# Reading a minibinder's interface with a DUF2251 protein

The starting design is a 92-residue minibinder that meets its target, a DUF2251 domain-containing protein from Gimesia sp., mainly through its β-strands. Nothing here has been tested in an assay: structures and effects on binding are all model predictions.

Target: MIHGSLRRSPSIYLEFPLAGQNALEKSHIIGEECFIDSVSPQGRFAVVFEDDESTGYFYAMEISKSGQAILDALHVYDVNTVLDHCKPSILNVVWSKDGLKAGLMVYRNLQAVFDFSAQKGWCKTGFPPSHGSWSQDGHEWDGQVVNLFS

Starting design: GLRFRRQRAFAINKDGSETKLLVGLTMEIDPDDPRLYRIDAIAPPAEDYGDTVRYEATFLRPDGTTVTRVAVVPVLSIKDGYLTFEAEVPRT

Predicted starting complex, target first:
């Protein structure tokens, strides 16, 4: 493997200090089928990352005795648009200390965030448009979301 | 309760071809029939949607075993680029 053009300094591939808990880390090849979940420390909420071989998704979930609900959904990537996707990536799920904010990192870069107390999600693509009661103003990225994990 | 683990959905077009849906925008118990989950999905602009969806989902039981359902179910509505359908999900 040729590393010269892809060398990253440690400070570059850490986009923010992780103040929350790194709840999950998994090696993943974008476009291979993948399903992972992470239950909030509170136990009431969860997030799911899924790669269905064409599209990467991040879901906010509520878990109750009567079942579960998908509260909001974020589009993370289209496989066909990801350059160099045959190389393994690293997926991380991070929870804030209060267990009410969750983030998805791909290649150590924050790509998607849910805030369960605000009922809102953000993702780098800004897709999909709002639907239902969550994220009524859409999913457009706000660089300040990293502050939810301080 | 059962936890969602995986889903795929395909709208079945009038000519019998399938259009893959971007699924899971919301999934909640149908208030009119608590045996069903109502699912909203993004419906790409397709020429000729039919009246059914092929839906596959896997759920995790509390004991760690899984259950997978594959069903063909009616389209309830297509509105504003979203397709709504319902699927029975295992409760045990």
């Amino acid at each position: 493997m040729i590393h010269g053009s892809l060398r990253r300094s440690p400070s570059i591939y850490l986009e923010f200090p992780l103040a929350g808990q790194n709840a999950l880390e998994k090696s993943h090849i974008i476009g291979e089928e993948c399903f992972i979940d992470s239950v909030s420390p509170q136990g009431r909420f969860a997030v799911v990352f899924e790669d269905d071989e064409s599209t990467g998704y991040f879901y906010a979930m509520e878990i109750s005795k009567s079942g579960q609900a998908i509260l909001d959904a974020l589009h993370v990537y289209d496989v066909n648009t990801v350059l160099d996707h045959c190389k393994p990536s690293i997926l991380n799920v991070v929870w804030s200390k209060d267990g009410l904010k969750a983030g998805l990192m791909v290649y150590r870069n924050l790509q998607a965030v849910f805030d369960f107390s605000a009922q809102k999600g953000w993702c780098k693509t800004g897709f999909p448009p709002s639907h239902g009661s969550w994220s009524q103003d859409g999913h457009e990225w706000d660089g300040q979301v990293v502050n939810l994990f301080s | 309760g059962l936890r969602f683990r995986r889903q795929r959905a395909f709208a079945i077009n009038k000519d019998g071809s399938e259009t893959k849906l971007l699924v899971g925008l919301t999934m909640e118990i149908d208030p009119d029939d608590p045996r069903l989950y109502r699912i909203d999905a993004i419906a790409p602009p397709a020429e000729d949607y039919g009246d059914t969806v092929r839906y596959e989902a896997t759920f995790l039981r509390p004991d760690g075993t899984t259950v997978t359902r594959v069903a063909v179910v009616p389209v309830l509505s297509i509105k504003d680029g979203y397709l709504t359908f319902e699927a029975e999900v295992p409760r045990t």

On the binder's first strand, F4 nestles among target F35, M61, Q68 and I70, while R3, R6 and R8 pair with acidic residues. Binder M27 hydrogen-bonds backbone to backbone with target I70, and binder L25, I42 and Y82 lie against the target's F127–H131 loop.

Each step mutates the best binder so far, called the parent.

## 1. What do L2V and L25H do?

Prediction: Binding is weaker, and the pose is uncertain. In the parent, loop residue L2 hydrogen-bonds through its backbone to target Q68, and L25, on strand 3, touches target P128. A polar histidine may suit that ring poorly, though either mutation could be responsible.

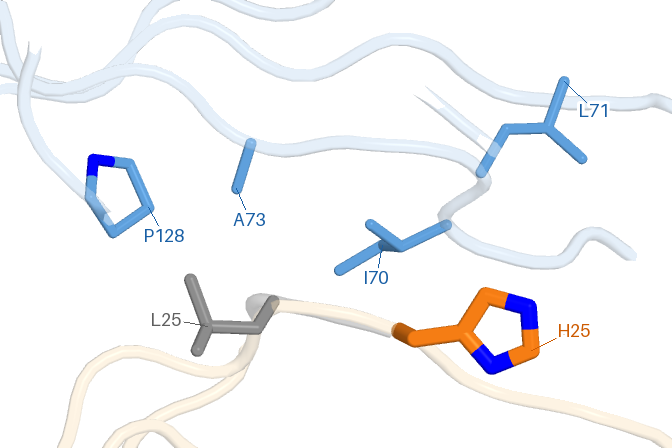
L25H near target I70, A73 and P128, with the old side chain gray, the new one orange and target residues blue. Throughout, dashed lines are the polar contacts of just the one model drawn; the text counts only contacts that most of the models share.

## 2. How do L22K and E28L fare?

Prediction: They score far below the parent, with no reliable placement. Loop residue L22 rests on target Y57, while E28 only grazes target A69. Putting a charge beside the aromatic ring may be costly.

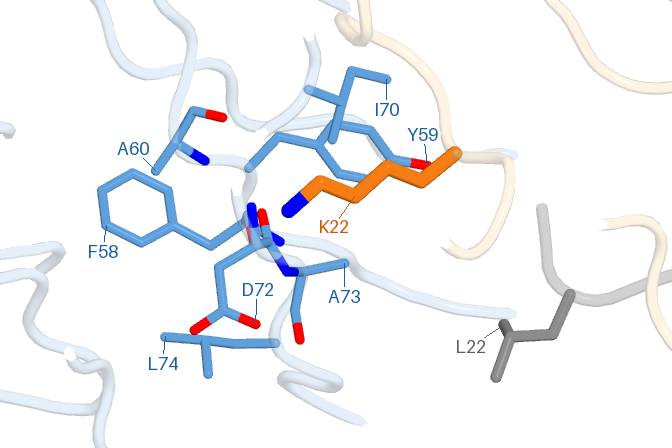
L22K, overlaid on the parent's pose, near target Y59, I70 and A73.

## 3. What about F4M with R6L?

Prediction: The calculation strongly disfavors them and settles on no pose. Methionine lacks the flat ring that F4 sets against target F35 and I70, and leucine cannot keep R6's salt bridge to target E33. Both losses could matter.

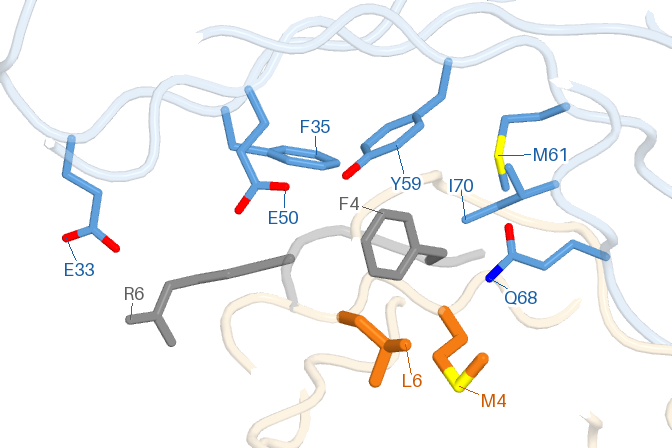
F4M and R6L, overlaid on the parent's pose, with target E33, F35 and I70.

## 4. What follows from L25I and I42N?

Prediction: Binding is much weaker, and the binder's position is doubtful. Both original residues touch target P128, and I42, on strand 4, also meets target F127. Asparagine is probably a poor partner for these nonpolar rings.

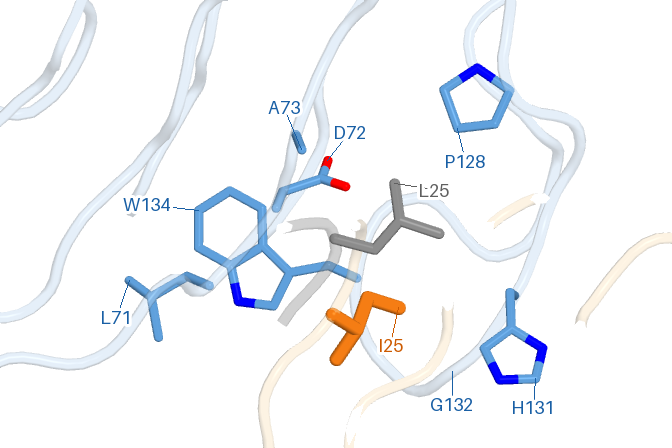
L25I with target A73, P128 and H131.

## 5. How do R5L and Y82E compare?

Prediction: They fall far below the parent, without a trustworthy pose. R5 lies against target F35. Y82, on strand 8, leans on target H131 and donates a hydrogen bond to the target's P129 backbone, which a charged glutamate cannot do.

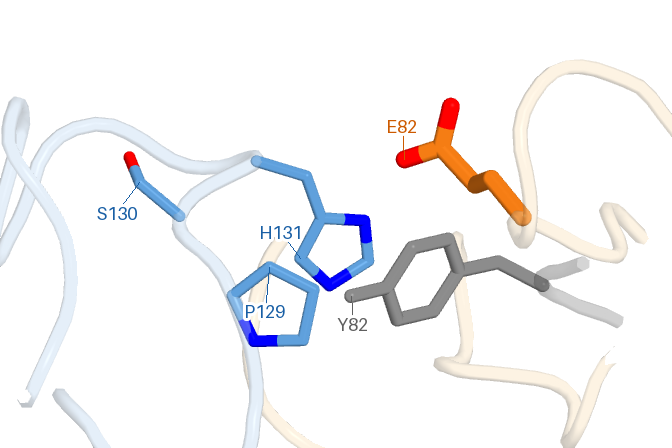
Y82E beside target P129, S130 and H131.

## 6. What happens with F4L and R5L?

Prediction: The pair is very harmful and leaves the pose unresolved. Both parent residues touch target F35. Leucines are hydrophobic, but may not replace the flat faces of a phenyl ring and a guanidinium group.

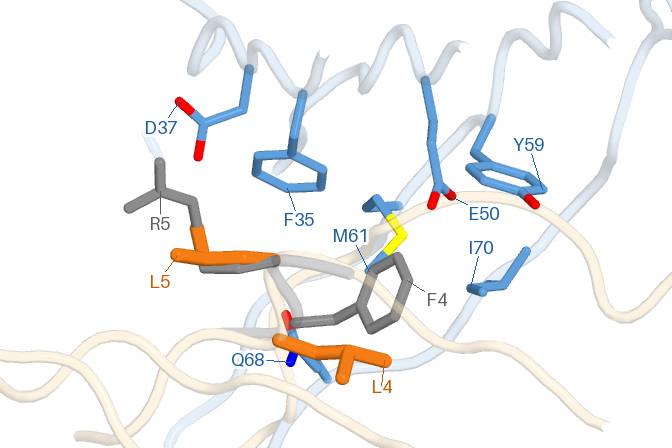
F4L and R5L, overlaid on the parent's pose, near target F35, Q68 and I70.

## 7. And R5S with R6L?

Prediction: They are heavily disfavored, with no dependable pose. Strand 1 gives up the arginines that meet target F35 and E33, and two fewer positive charges plausibly hurt on this acidic surface.

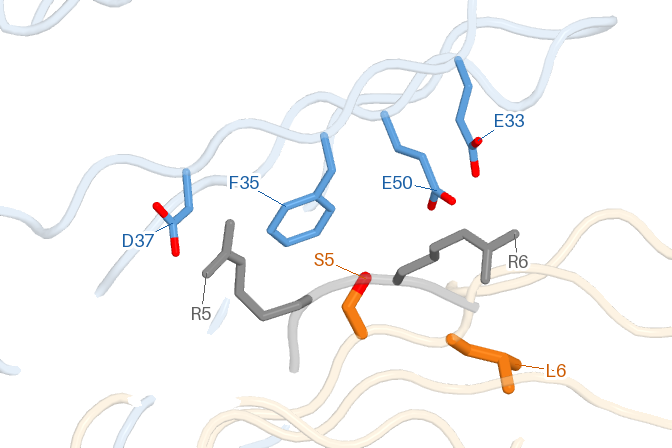
R5S and R6L, overlaid on the parent's pose, near target E33, F35 and D37.

## 8. What do L22P and D51R do?

Prediction: Binding is much stronger, and this becomes the parent. P22 only brushes target Y57, where leucine packed, and loop position 51 has no lasting target contact before or after. Binder R8 switches its salt bridge from target E53 to E50, while binder V23 and T26 gain packing on target D52 and D72.

The mutated residues' contacts don't explain the gain. Proline may stiffen its loop, or the extra positive charge may complement the target.

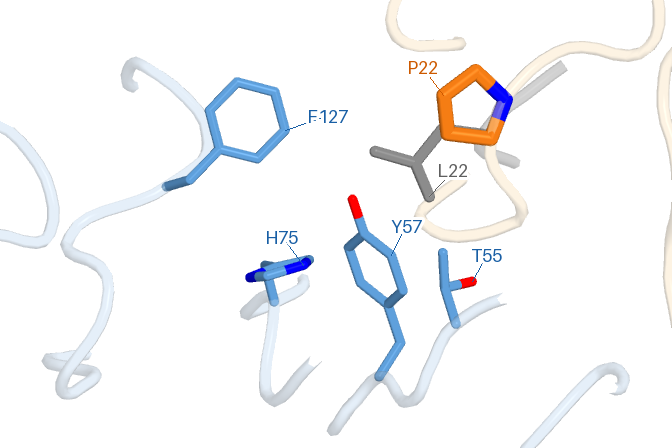
L22P with target T55, Y57, H75 and F127.

## 9. How do R5A and Y82W fare?

Prediction: They score far below the new parent. A5 still touches target F35 and W82 still meets target H131, but the hydrogen bond to target P129 disappears. The binder shifts, its F4 leaves target F35, and its V23 loses a backbone hydrogen bond to target Y59.

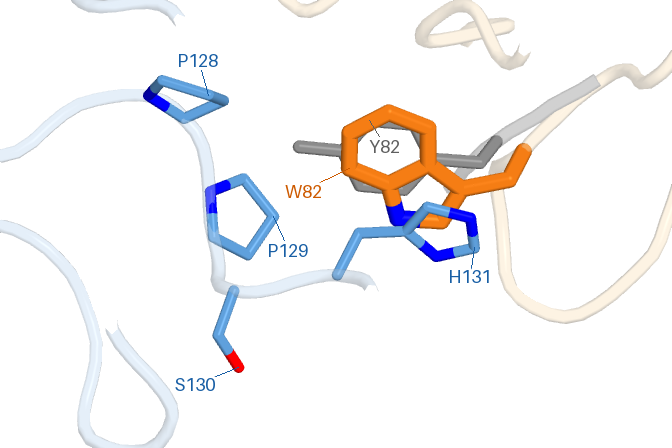
Y82W beside target P128, P129 and H131.

## 10. What about P44E with E88R?

Prediction: The pair is helpful and is carried forward. Loop residue E44 packs against target F127, which proline did not steadily reach, while position 88 stays out of contact.

The pose shifts: binder F4 trades target M61 for Y59, and binder R5 gains a salt bridge to target E33, though binder R8 loses its bridge to target E50. The benefit may come from this reseating, and neither mutation can take sole credit.

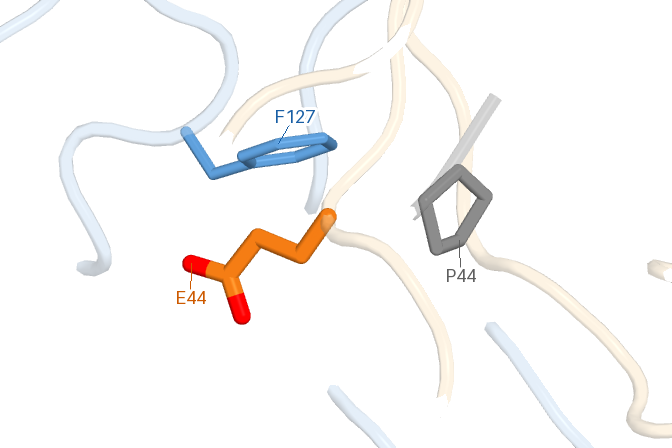
P44E next to target F127.

## 11. What follows from L21F and G24A?

Prediction: Binding is weaker than the parent's. F21 loses leucine's faint contact with target Y57, and A24 presses on target P128, which glycine only skimmed. Binder F4 and R5 lose their contacts with target F35 and E33 respectively, suggesting that added bulk unsettles the fit.

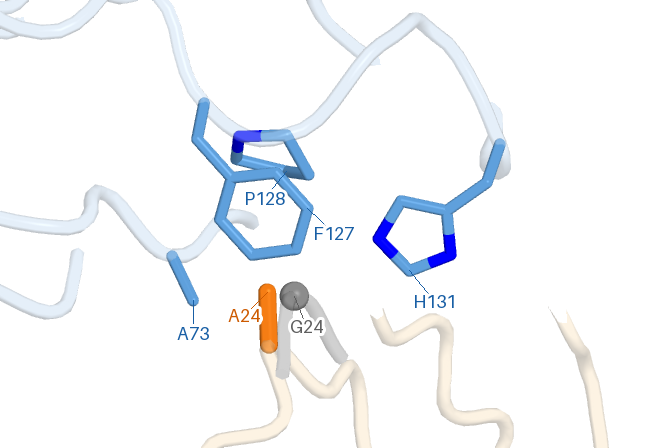
G24A among target A73, F127, P128 and H131.

## 12. How do R8K and V23I compare?

Prediction: They are harmless, but level with the parent, which stays. K8 gives up arginine's salt bridge to target E53 and hydrogen bond to target D52, so these seem dispensable. I23 keeps the hydrogen bond to target Y57, as expected for a backbone interaction.

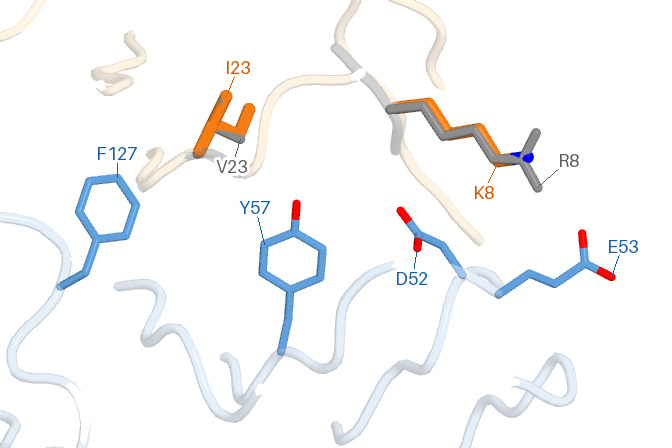
R8K and V23I with target D52, E53 and Y57.

## 13. What happens with R5Y and D40N?

Prediction: Binding is about unchanged, so the parent stands. Y5 still lies on target F35 and replaces the salt bridge to target E33 with a hydrogen bond, apparently covering both of arginine's roles. Position 40 stays marginal to target H131, and binder F4 slips off target F35.

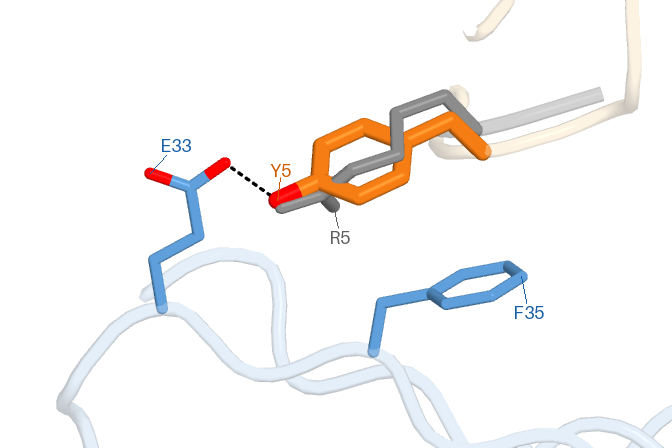
R5Y with target E33 and F35.

## 14. And R5E with G24T?

Prediction: The calculation strongly disfavors them. E5 stays on target F35 but loses the salt bridge to target E33, now a like charge. T24 packs against target Y57, A73, H75 and P128, while binder R6 and Q7 lose hold of target E50. The new contacts may amount to crowding.

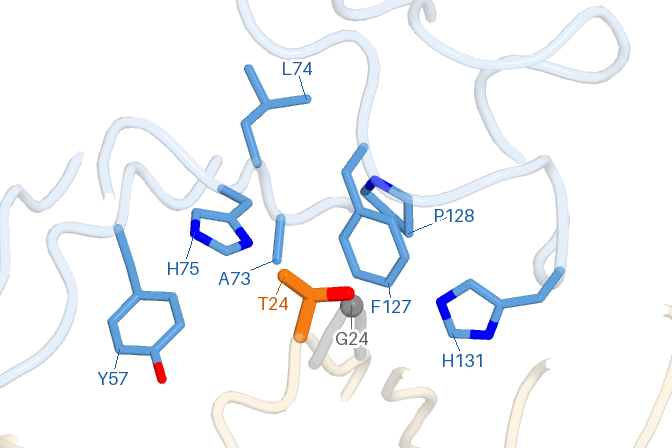
G24T among target Y57, A73, H75 and P128.

## 15. What do L25F and I42A do?

Prediction: They are harmful. F25 keeps leucine's packing on target Y59 and A73 and adds target I70, but A42 no longer reaches target P128 or P129. Binder Q7 also loses its hydrogen bonds to target E50 and Y59. The larger ring does not appear to offset these losses.

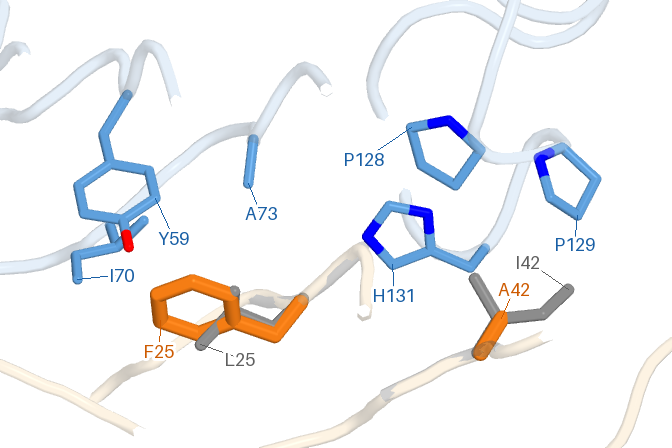
L25F and I42A with target Y59, I70, P128 and H131.

## 16. How do L25I and T26N fare?

Prediction: They score about even with the parent and are not kept. I25 holds target Y59 and swaps target A73 for I70, while position 26 remains peripheral. This tolerance points toward I42N as the problem in step 4, although the parent was different then.

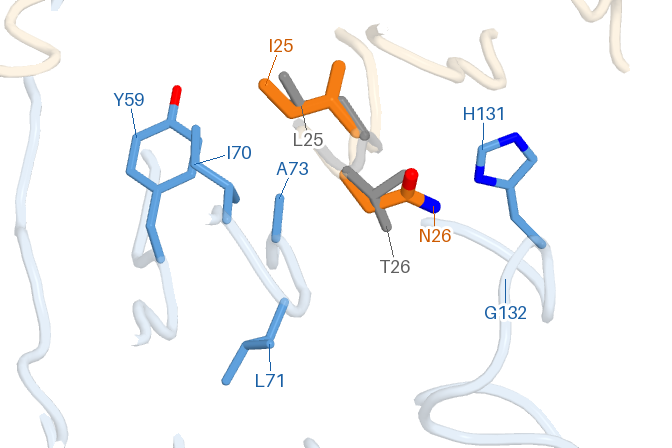
L25I and T26N near target Y59, I70 and L71.

## 17. What about K20R with T92R?

Prediction: The pair is neutral, and the parent stays. On strand 2, R20 preserves the salt bridge to target D52 but loses lysine's hydrogen bonds to target S54 and T55. Position 92 makes no stable contact either way.

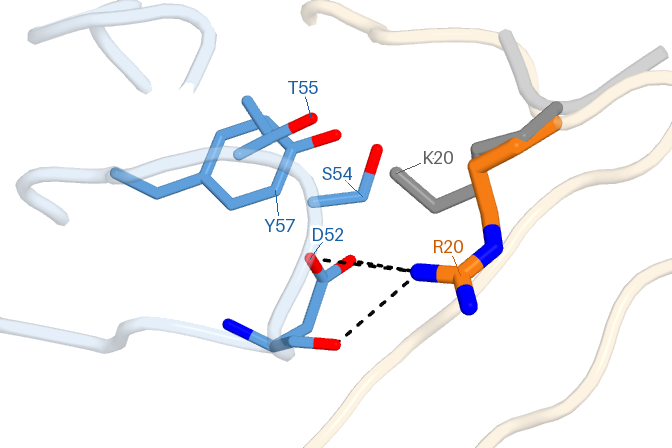
K20R with target D52, S54 and T55.

## What this target wants

The best design comes from step 10 and carries L22P, D51R, P44E and E88R. It scores far above the start, with a confidently modelled interface.

Final design: GLRFRRQRAFAINKDGSETKLPVGLTMEIDPDDPRLYRIDAIAEPAEDYGRTVRYEATFLRPDGTTVTRVAVVPVLSIKDGYLTFEARVPRT

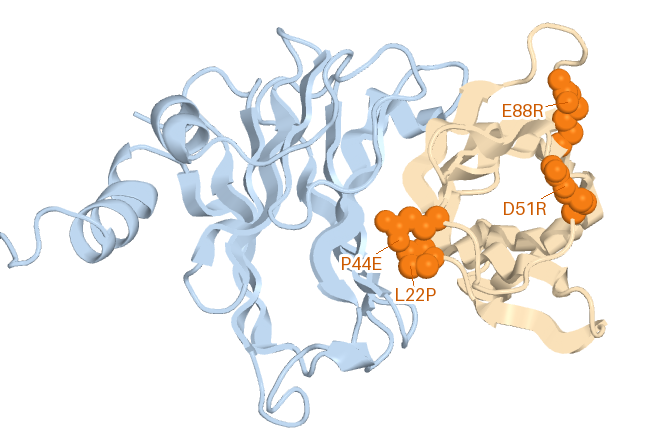
The final complex, with the target pale blue, the binder pale orange and the changed side chains as orange spheres.

Since mutations come in pairs, single-position preferences are inferences. The predictions favor an aromatic F4 against target F35, Y59 and I70, with arginines at binder positions 3 and 6 facing target D37 and E33. Binder position 5 suits arginine or tyrosine, which can both lie on target F35 and bond to E33. Either lysine or arginine serves at binder positions 8 and 20.

Along strand 3, they favor glycine at 24, leucine or isoleucine at 25, and M27's backbone pairing with target I70, with proline at 22 in the preceding loop. Binder I42, E44 and Y82 cover the target's F127–H131 loop.

The calculation disfavors variants that strip strand 1 of its ring or replace its arginines with small, aliphatic or acidic residues, as well as those that add bulk at 24, make 42 small or polar, or replace Y82.